# A helical minibinder against a Mycoavidus DUF3455 protein

A tryptophan, offering both a broad ring for packing and a hydrogen-bond donor, marked the binding site on this DUF3455 domain-containing protein from an unclassified Mycoavidus.

Target sequence: MKKQFVFLFYALLTATTLFSFTGKSIAADPTPIALPKDLPADLKLPDNEIVFLKLHAEGMQNYICREGQGWIFTEPVATLYDDKKVAVGRHSIGPSWVSTVDDSWAIGQAVKSFEPKNKNNIPWRLFTAKDHRGIGVFSDVTSILQVKTQGGKVPSSKPCSTVYHFNRTFPAQYKATYYFSKRKLD

Starting binder, 68 residues: RRFYREIIRYLIEELREKFPDDPAIQEKLDQFEDQLDRLAAGSGDDLGPRYDRFFKNFSRFYNELIQQ

The predicted pose of the binder on its target:
């Protein structure tokens, strides 16, 4: 009185489990956004990444004057605009990029820099994304390029050498273009 | 303001992990976290300037350790 009835039940169960899902949603990479043709080779993105977002920053690079150290950079404070000039995010300490549309954010770390010819402009930079929070536009960012920088440096007319200067702050106005990339789908 | 607090907490925890064996840094991070918590719970006319002062002090400390 044996195990043969168990095999019949297993065969019947396996036949009913052949009802698979009616379909799969196949994700596709977005249409890539072209990088500037004058991007320095030192700022090249990894070959396995695709650029999916371009934002325009307007704001400040903030500094504090410290005795014996000069002007020390503290943080950016910028609004991020899309190509239609709609404010869609913030750029701040970390450095961080935050979407004001979906609340997602990424933290970057600079890994390469390129000095522009105009010394009044902050460097062009490549960041890697260290981490992310939230579900949204910044959830999958792997690299961030800061390019086309304008301003953001303390002018030479602002000395940092006497007790009258120490602990003063300077909000250096800047603009930049940020490109965001993610890993290509397999 | 919610994003600032989340970001600063993230940066504090990053520094804790980066300098786990430096008690002076850990104590300073405890102080910053406590100050952030008090600002998040507080209200009043001077909350804005107190938050700005906290943020500038933390930003300087963070950047001196990370060098960015």
């Amino acid at each position: 009185m044996k195990k043969q009835f168990v095999f019949l039940f297993y065969a019947l169960l396996t036949a009913t489990t052949l009802f698979s899902f009616t379909g799969k949603s196949i994700a596709a990479d977005p249409t890539p956004i072209a990088l500037p043709k004058d991007l320095p080779a030192d700022l090249k993105l990894p070959d396995n990444e695709i650029v999916f977002l371009k934002l325009h920053a307007e704001g400040m690079q903030n500094y504090i004057c410290r005795e014996g150290q000069g002007w020390i950079f503290t943080e950016p404070v910028a609004t991020l605009y899309d190509d239609k000039k709609v404010a869609v995010g913030r750029h701040s300490i970390g450095p961080s990029w935050v979407s004001t549309v979906d609340d997602s954010w990424a933290i970057g770390q600079a890994v390469k820099s390129f000095e522009p010819k105009n010394k009044n402009n902050i460097p062009w930079r490549l960041f890697t994304a260290k981490d992310h929070r939230g579900i949204g536009v910044f959830s999958d960012v792997t690299s961030i390029l800061q390019v086309k920088t304008q301003g953001g440096k303390v002018p030479s007319s602002k000395p940092c050498s006497t007790v009258y200067h120490f602990n003063r702050t300077f909000p250096a106005q800047y603009k930049a273009t940020y490109y965001f990339s993610k890993r290509k789908l397999d | 303001r919610r994003f600032y607090r989340e970001i600063i907490r993230y940066l504090i925890e990053e520094l804790r992990e980066k300098f786990p064996d430096d008690p002076a840094i850990q104590e300073k991070l405890d102080q910053f976290e406590d100050q952030l918590d008090r600002l998040a719970a507080g209200s009043g006319d001077d909350l804005g300037p107190r938050y700005d002062r906290f943020f500038k002090n933390f930003s300087r400390f963070y950047n001196e350790l990370i060098q960015q």

Every structure and effect on binding described here was computed, not measured.

The tryptophan, target W105, lay in a site built mostly of strands. Binder helix 1 ran across it and the target's hydrophobic I93, V98 and I107, while helix 3 reached target R66, T74 and E75. Each mutant was compared with the reference, the best design up to that point.

## I7V, F58Q and E64N

Predicted binding was greatly reduced by I7V, F58Q and E64N. In binder helix 1, V7 still packed against target S96 and W105. In helix 3, Q58 only grazed target I93, where phenylalanine had packed, and N64 lost faint contacts with target Q69 and I72. Binder E6 also lost its hydrogen bond to target W105. Poorer hydrophobic cover of the target's I93 was a plausible cause, though no substitution was tested alone.

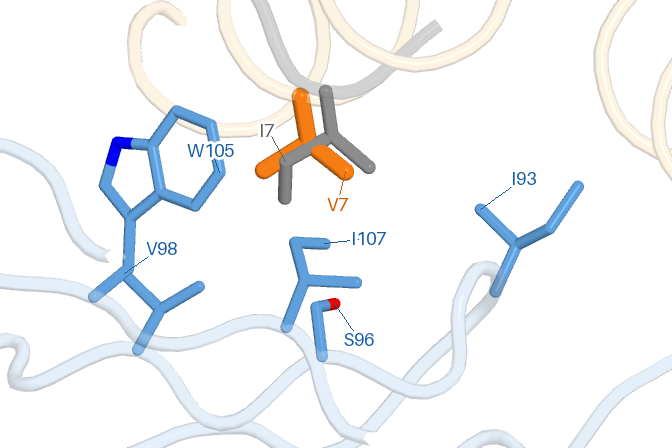
I7V with target I93, S96, V98, W105 and I107, showing the old side chain in gray, the new in orange and target residues in blue. Dashes in these pictures mark polar contacts in a single prediction; the discussion ignores those that don't recur across predictions.

## A24E, S59A and N63G

The mutant carrying A24E, S59A and N63G outperformed the reference in silico and replaced it. Binder position 24, in helix 2, made no steady contact either way. In helix 3, A59 kept serine's packing against target E75 but left T74, and G63 gave up a hydrogen bond to the target's T74 backbone. Binder R60 no longer sat near the like-charged target R66, against which binder E64 now packed. Smaller side chains may have let the helix settle more favorably.

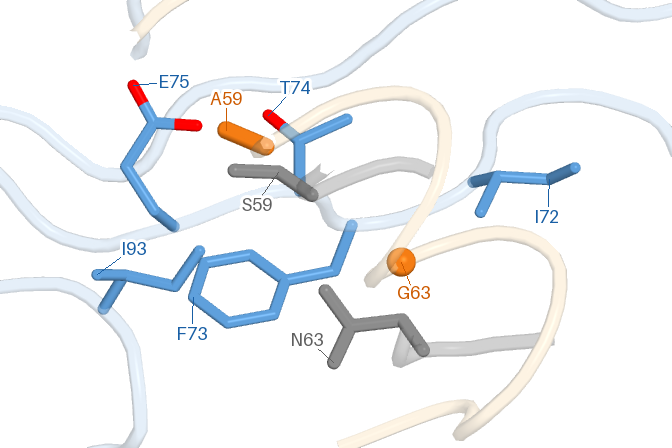
S59A and N63G with target I72, F73, T74, E75 and I93.

## F3P

Predicted affinity was higher with F3P, which was carried forward. Near the start of binder helix 1, phenylalanine had rested on target V98; proline touched both V98 and D103. Binder Y4 also gained contact with target V98, although binder Y10 left target W105. Proline is often tolerated in a helix's first turn, and its compact ring may have made room for its neighbor.

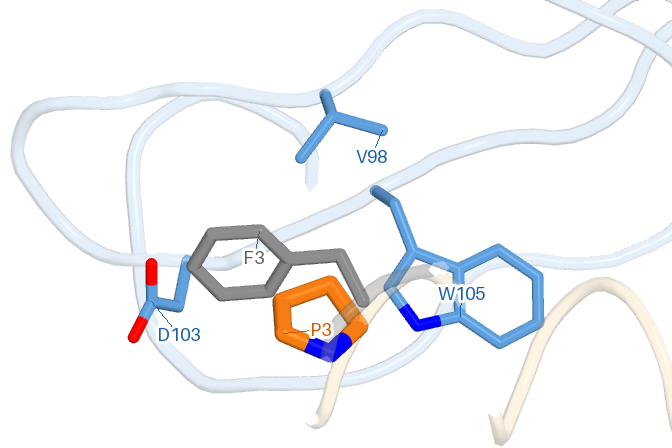
F3P with target V98, D103 and W105.

## Y10V and R60N

Together, Y10V and R60N improved predicted binding, and both entered the reference. In binder helix 1, V10 retained tyrosine's contacts with target I107 and D131 but not K130. In helix 3, R60 had packed against target I64, whereas N60 only brushed target I64, R66 and T74. Less bulk at position 10 or less positive charge near the target's R66 could have helped.

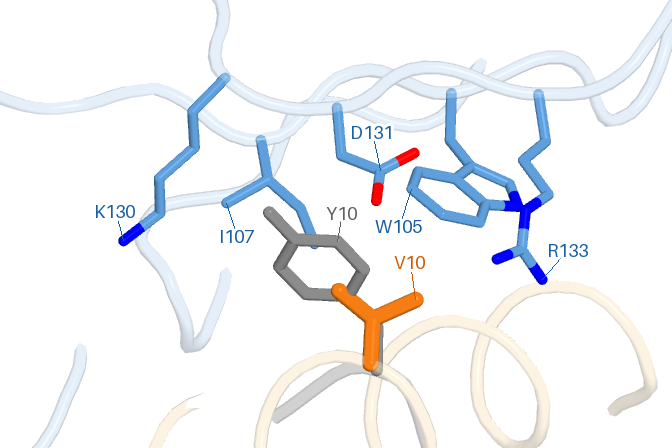
Y10V with target W105, I107, K130, D131 and R133.

## F55K

F55K left predicted binding essentially unchanged and was not kept. Binder F55, in helix 3, had no steady target contact by this stage, and lysine just skimmed target E75, so little seemed to be at stake there.

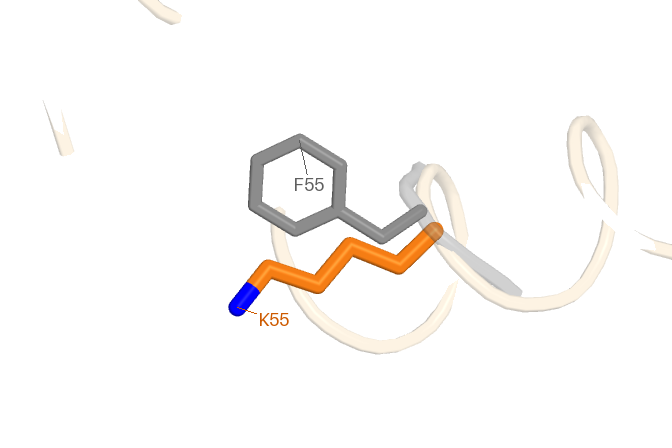
F55K, with no target residue close enough to draw.

## R5V and F55K

Pairing R5V with F55K gave about the same predicted affinity, and the reference stood. Binder position 5, in helix 1, remained out of contact. This time binder K55 formed a salt bridge with target E75 and a hydrogen bond to target S92. Such polar contacts may only repay the cost of removing water from the groups involved.

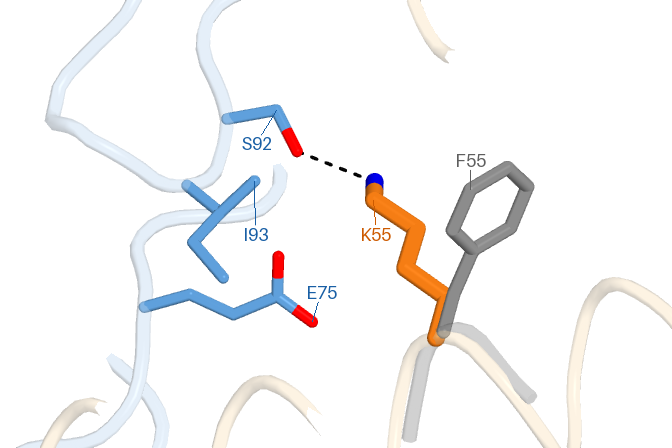
F55K with target E75, S92 and I93.

## P49A

The P49A mutant performed much like the reference in silico and was set aside. Alanine generally suits helices, but neither residue engaged the target from this position in binder helix 3.

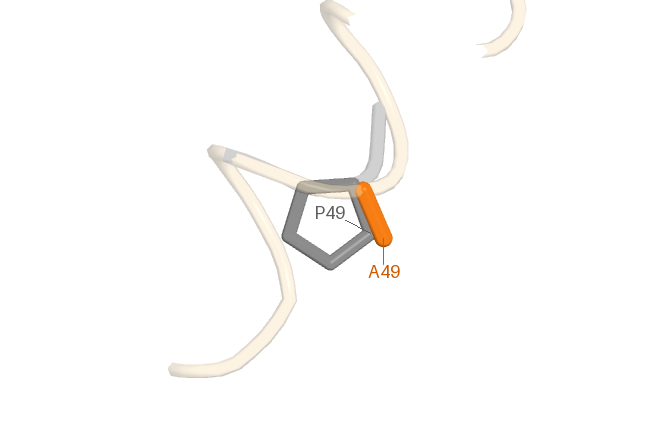
P49A, with no target residue near enough to show.

## E6F

E6F lowered predicted affinity and was dropped. In binder helix 1, E6 had both packed against target W105 and hydrogen-bonded to it. Phenylalanine kept the packing and reached target R133, but lacked an oxygen to accept the bond. The extra nonpolar surface apparently did not make up for that loss.

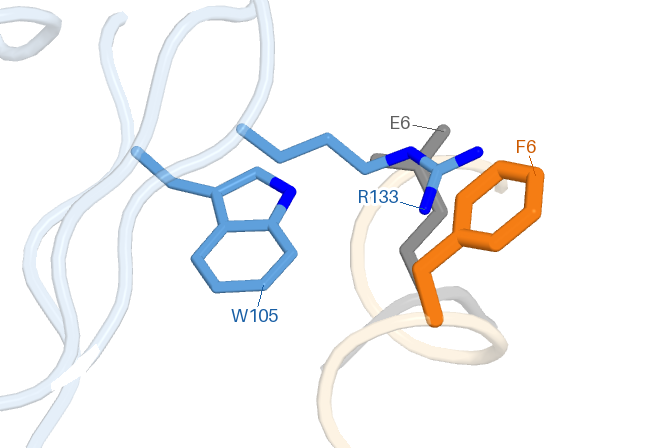
E6F with target W105 and R133.

## R1M, Y4D and E13D

With R1M, Y4D and E13D, the design was less likely to bind, by the model, so none was retained. Binder positions 1, at the terminus, and 13, in helix 1, had no steady contacts before or after. D4 lost tyrosine's packing against target V98, a poor partner for a carboxylate. At the binder's far end, Q68 also lost hydrogen bonds to the target backbone at T74 and G94. Either loss could have mattered.

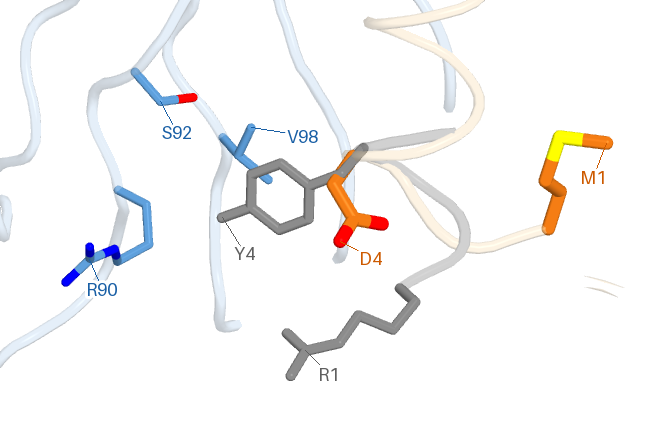
Y4D and R1M with target R90, S92 and V98.

## Q35E

Predicted binding was effectively unchanged by Q35E, which was not adopted. The new charge sat in binder helix 2, where neither side chain made steady contact with the target.

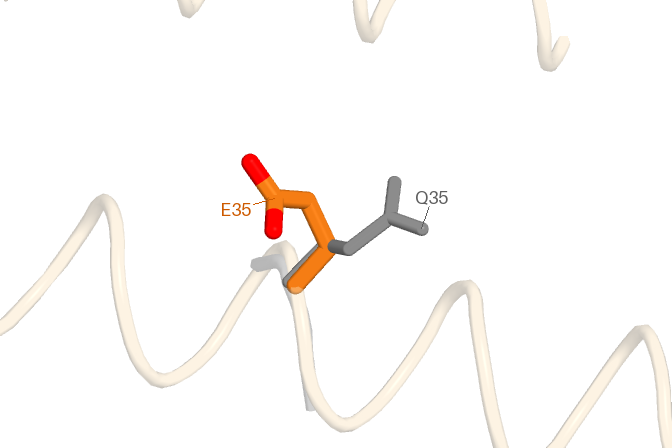
Q35E, with no target residue within drawing range.

## K18E

K18E roughly matched the reference in predicted affinity and did not replace it. Reversing this charge in binder helix 1 probably mattered little because neither residue engaged the target.

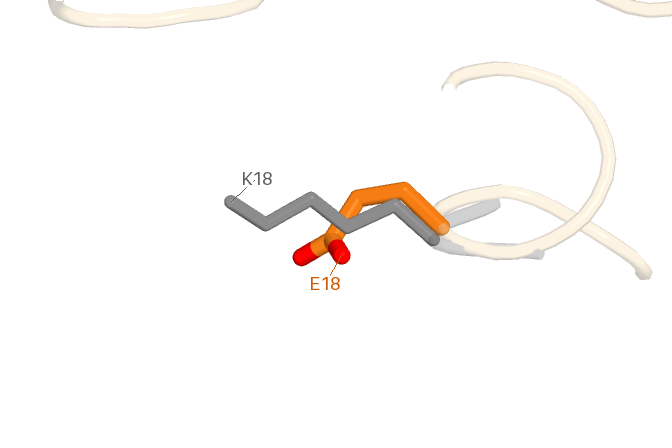
K18E, with no target residue nearby to draw.

## P3D, A59Y and Q68I

The combination of P3D, A59Y and Q68I underperformed badly in silico and was discarded. Binder D3 lost proline's contacts with target V98 and D103, perhaps repelled by the latter, while Y59 kept target E75 and added I93. The binder's terminal Q68 had packed against target F73, G94 and P95 and hydrogen-bonded to the backbone of target T74 and G94. Isoleucine, lacking a side-chain amide, preserved only a bond from its own backbone to target R125. Binder E6 also lost its bond to target W105, and binder F58 its packing on target I93, so the damage could not be assigned to one substitution.

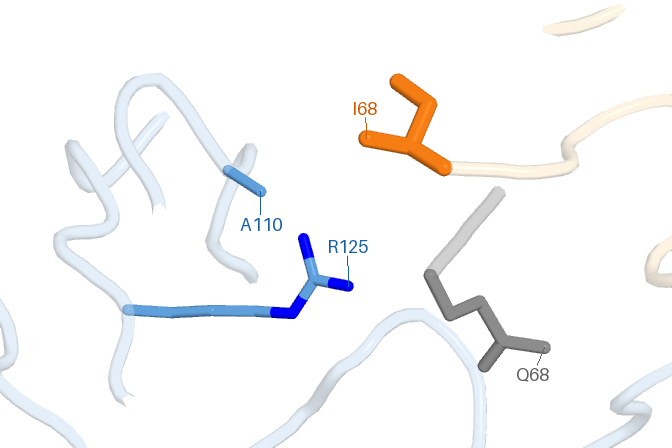
Q68I with target A110 and R125, the old binder overlaid on the new pose.

## Y4F, E6S and E64K

Predicted affinity was far lower with Y4F, E6S and E64K, and the reference stayed. Binder F4 left target V98 and only grazed S92, while S6 maintained both packing and hydrogen bonding with target W105. Binder E64 had formed a salt bridge with target R66; lysine put a like charge there instead. That repulsion likely contributed, as may the loss of binder Q68's bonds to target T74 and G94.

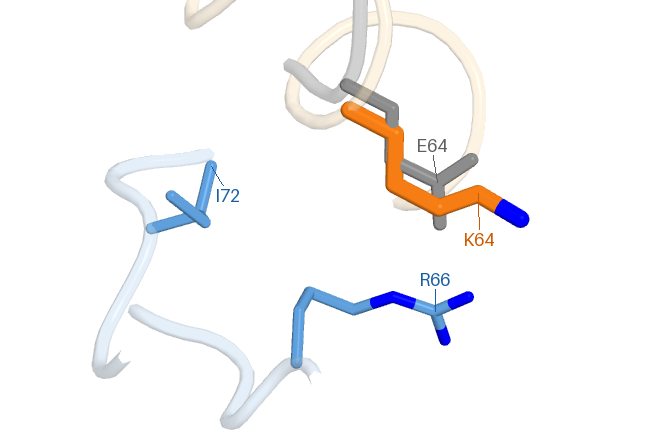
E64K with target R66 and I72.

## R2K and L11M

R2K and L11M, both in binder helix 1, reduced predicted binding and were not kept. K2 lost a marginal contact with target D103. L11 had packed against target I93, G94 and I107, but methionine missed I107, suggesting that branched leucine fitted this patch better. Binder Q68 again lost its bonds to target T74 and G94.

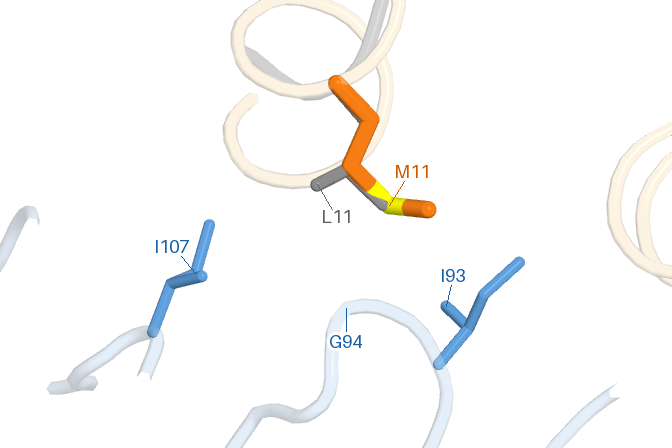
L11M with target I93, G94 and I107.

## P3F, A59S and N60R

Restoring starting residues through P3F, A59S and N60R made binding less likely, by the model, so the reference held. Binder F3 touched target V98 but not D103, S59 shifted from target E75 to T74, and R60 packed against target I64. Binder Y4 lost target V98, consistent with the earlier effect of F3P, although the other reversions may have contributed.

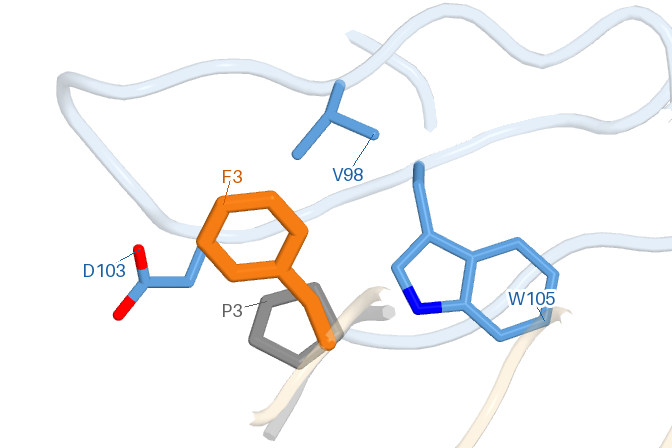
P3F with target V98, D103 and W105.

## L11Y and Y62F

Predicted binding fell sharply with L11Y and Y62F, and neither was carried forward. Binder L11 and Y62, from helices 1 and 3, had both rested on target I93. The model could not place the mutant reliably, leaving its contacts unknown. Crowding by the larger tyrosine at position 11 was one possible explanation.

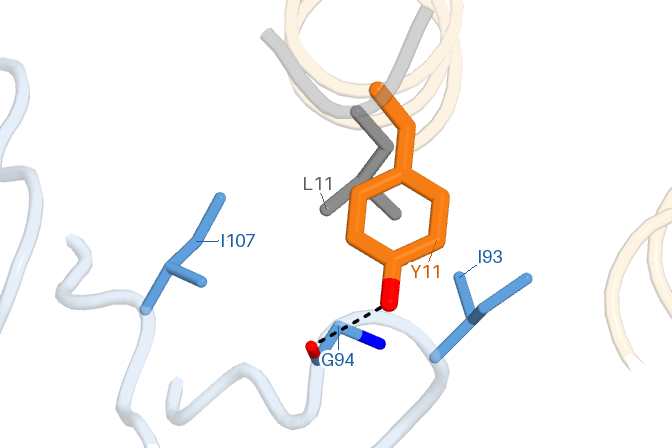
L11Y with target I93, G94 and I107.

## I8F, E14S and Q68D

The mutant with I8F, E14S and Q68D underperformed in silico and was set aside. In binder helix 1, F8 packed against target I93, which isoleucine had only brushed, but S14 lost the salt bridge to target K130. At the terminus, the shorter, charged D68 kept none of glutamine's contacts. These losses seemingly outweighed the added packing.

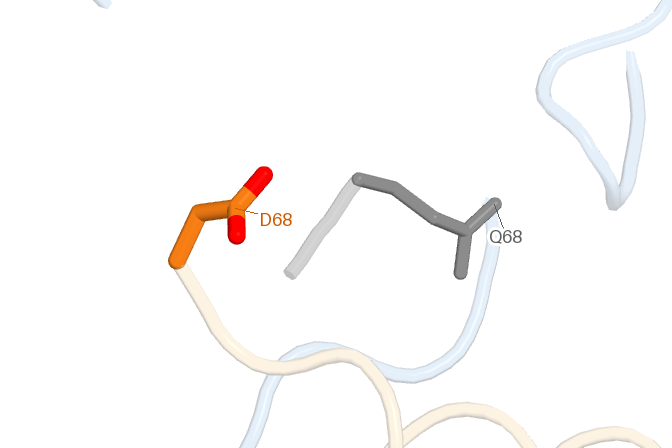
Q68D, the old binder overlaid on the new pose, with no target residue close enough to draw.

## E64Q

E64Q left predicted affinity about the same and was not adopted. In binder helix 3, glutamine replaced the salt bridge to target R66 with a hydrogen bond and packing. A neutral polar partner therefore appeared sufficient for this arginine.

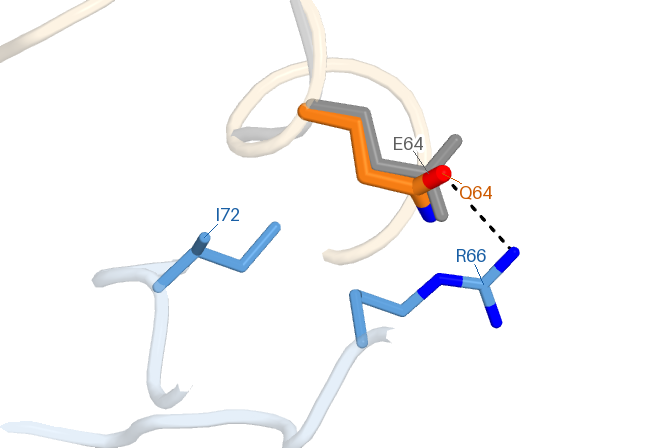
E64Q with target R66 and I72.

## The final design

The best design carried F3P, Y10V, A24E, S59A, R60N and N63G. It far outperformed the starting binder in silico, and its interface was predicted with confidence.

Final sequence: RRPYREIIRVLIEELREKFPDDPEIQEKLDQFEDQLDRLAAGSGDDLGPRYDRFFKNFANFYGELIQQ

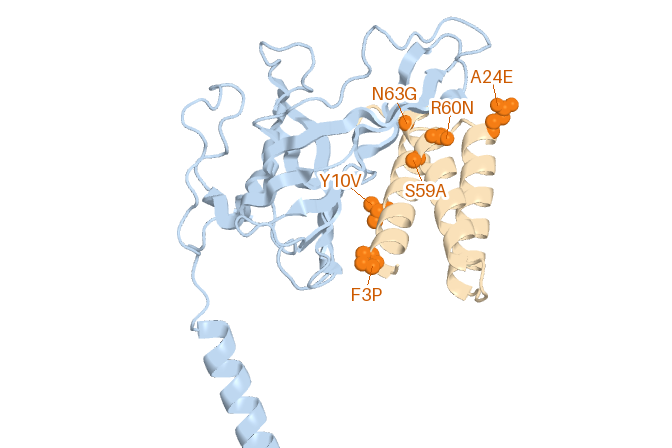
The final complex, with the target pale blue, the binder pale orange and side chains that differ from the start as orange spheres.

## What this target wants from a binder

Along binder helix 1, the predictions favored compact nonpolar residues: P3 on target V98, I7 on target W105 and I107, V10 on target I107, and L11 across target I93, G94 and I107. Binder aromatics completed the cover, with Y4 on target V98, and F58 and Y62 on target I93. In helix 3, the small A59 and G63 were favored, though they arrived together.

The favored polar contacts were a hydrogen-bond acceptor at binder position 6 for target W105, glutamate at 14 for target K130, glutamate or glutamine at 64 for target R66, and glutamine at 68 for the target backbone at T74 and G94.

The predictions argued directly against phenylalanine at binder positions 3 and 6. Less certainly, because the evidence came from combined substitutions, they disfavored aspartate at 3 or 4, methionine or tyrosine at 11, glutamine at 58, a positive charge at 64, and replacing Q68.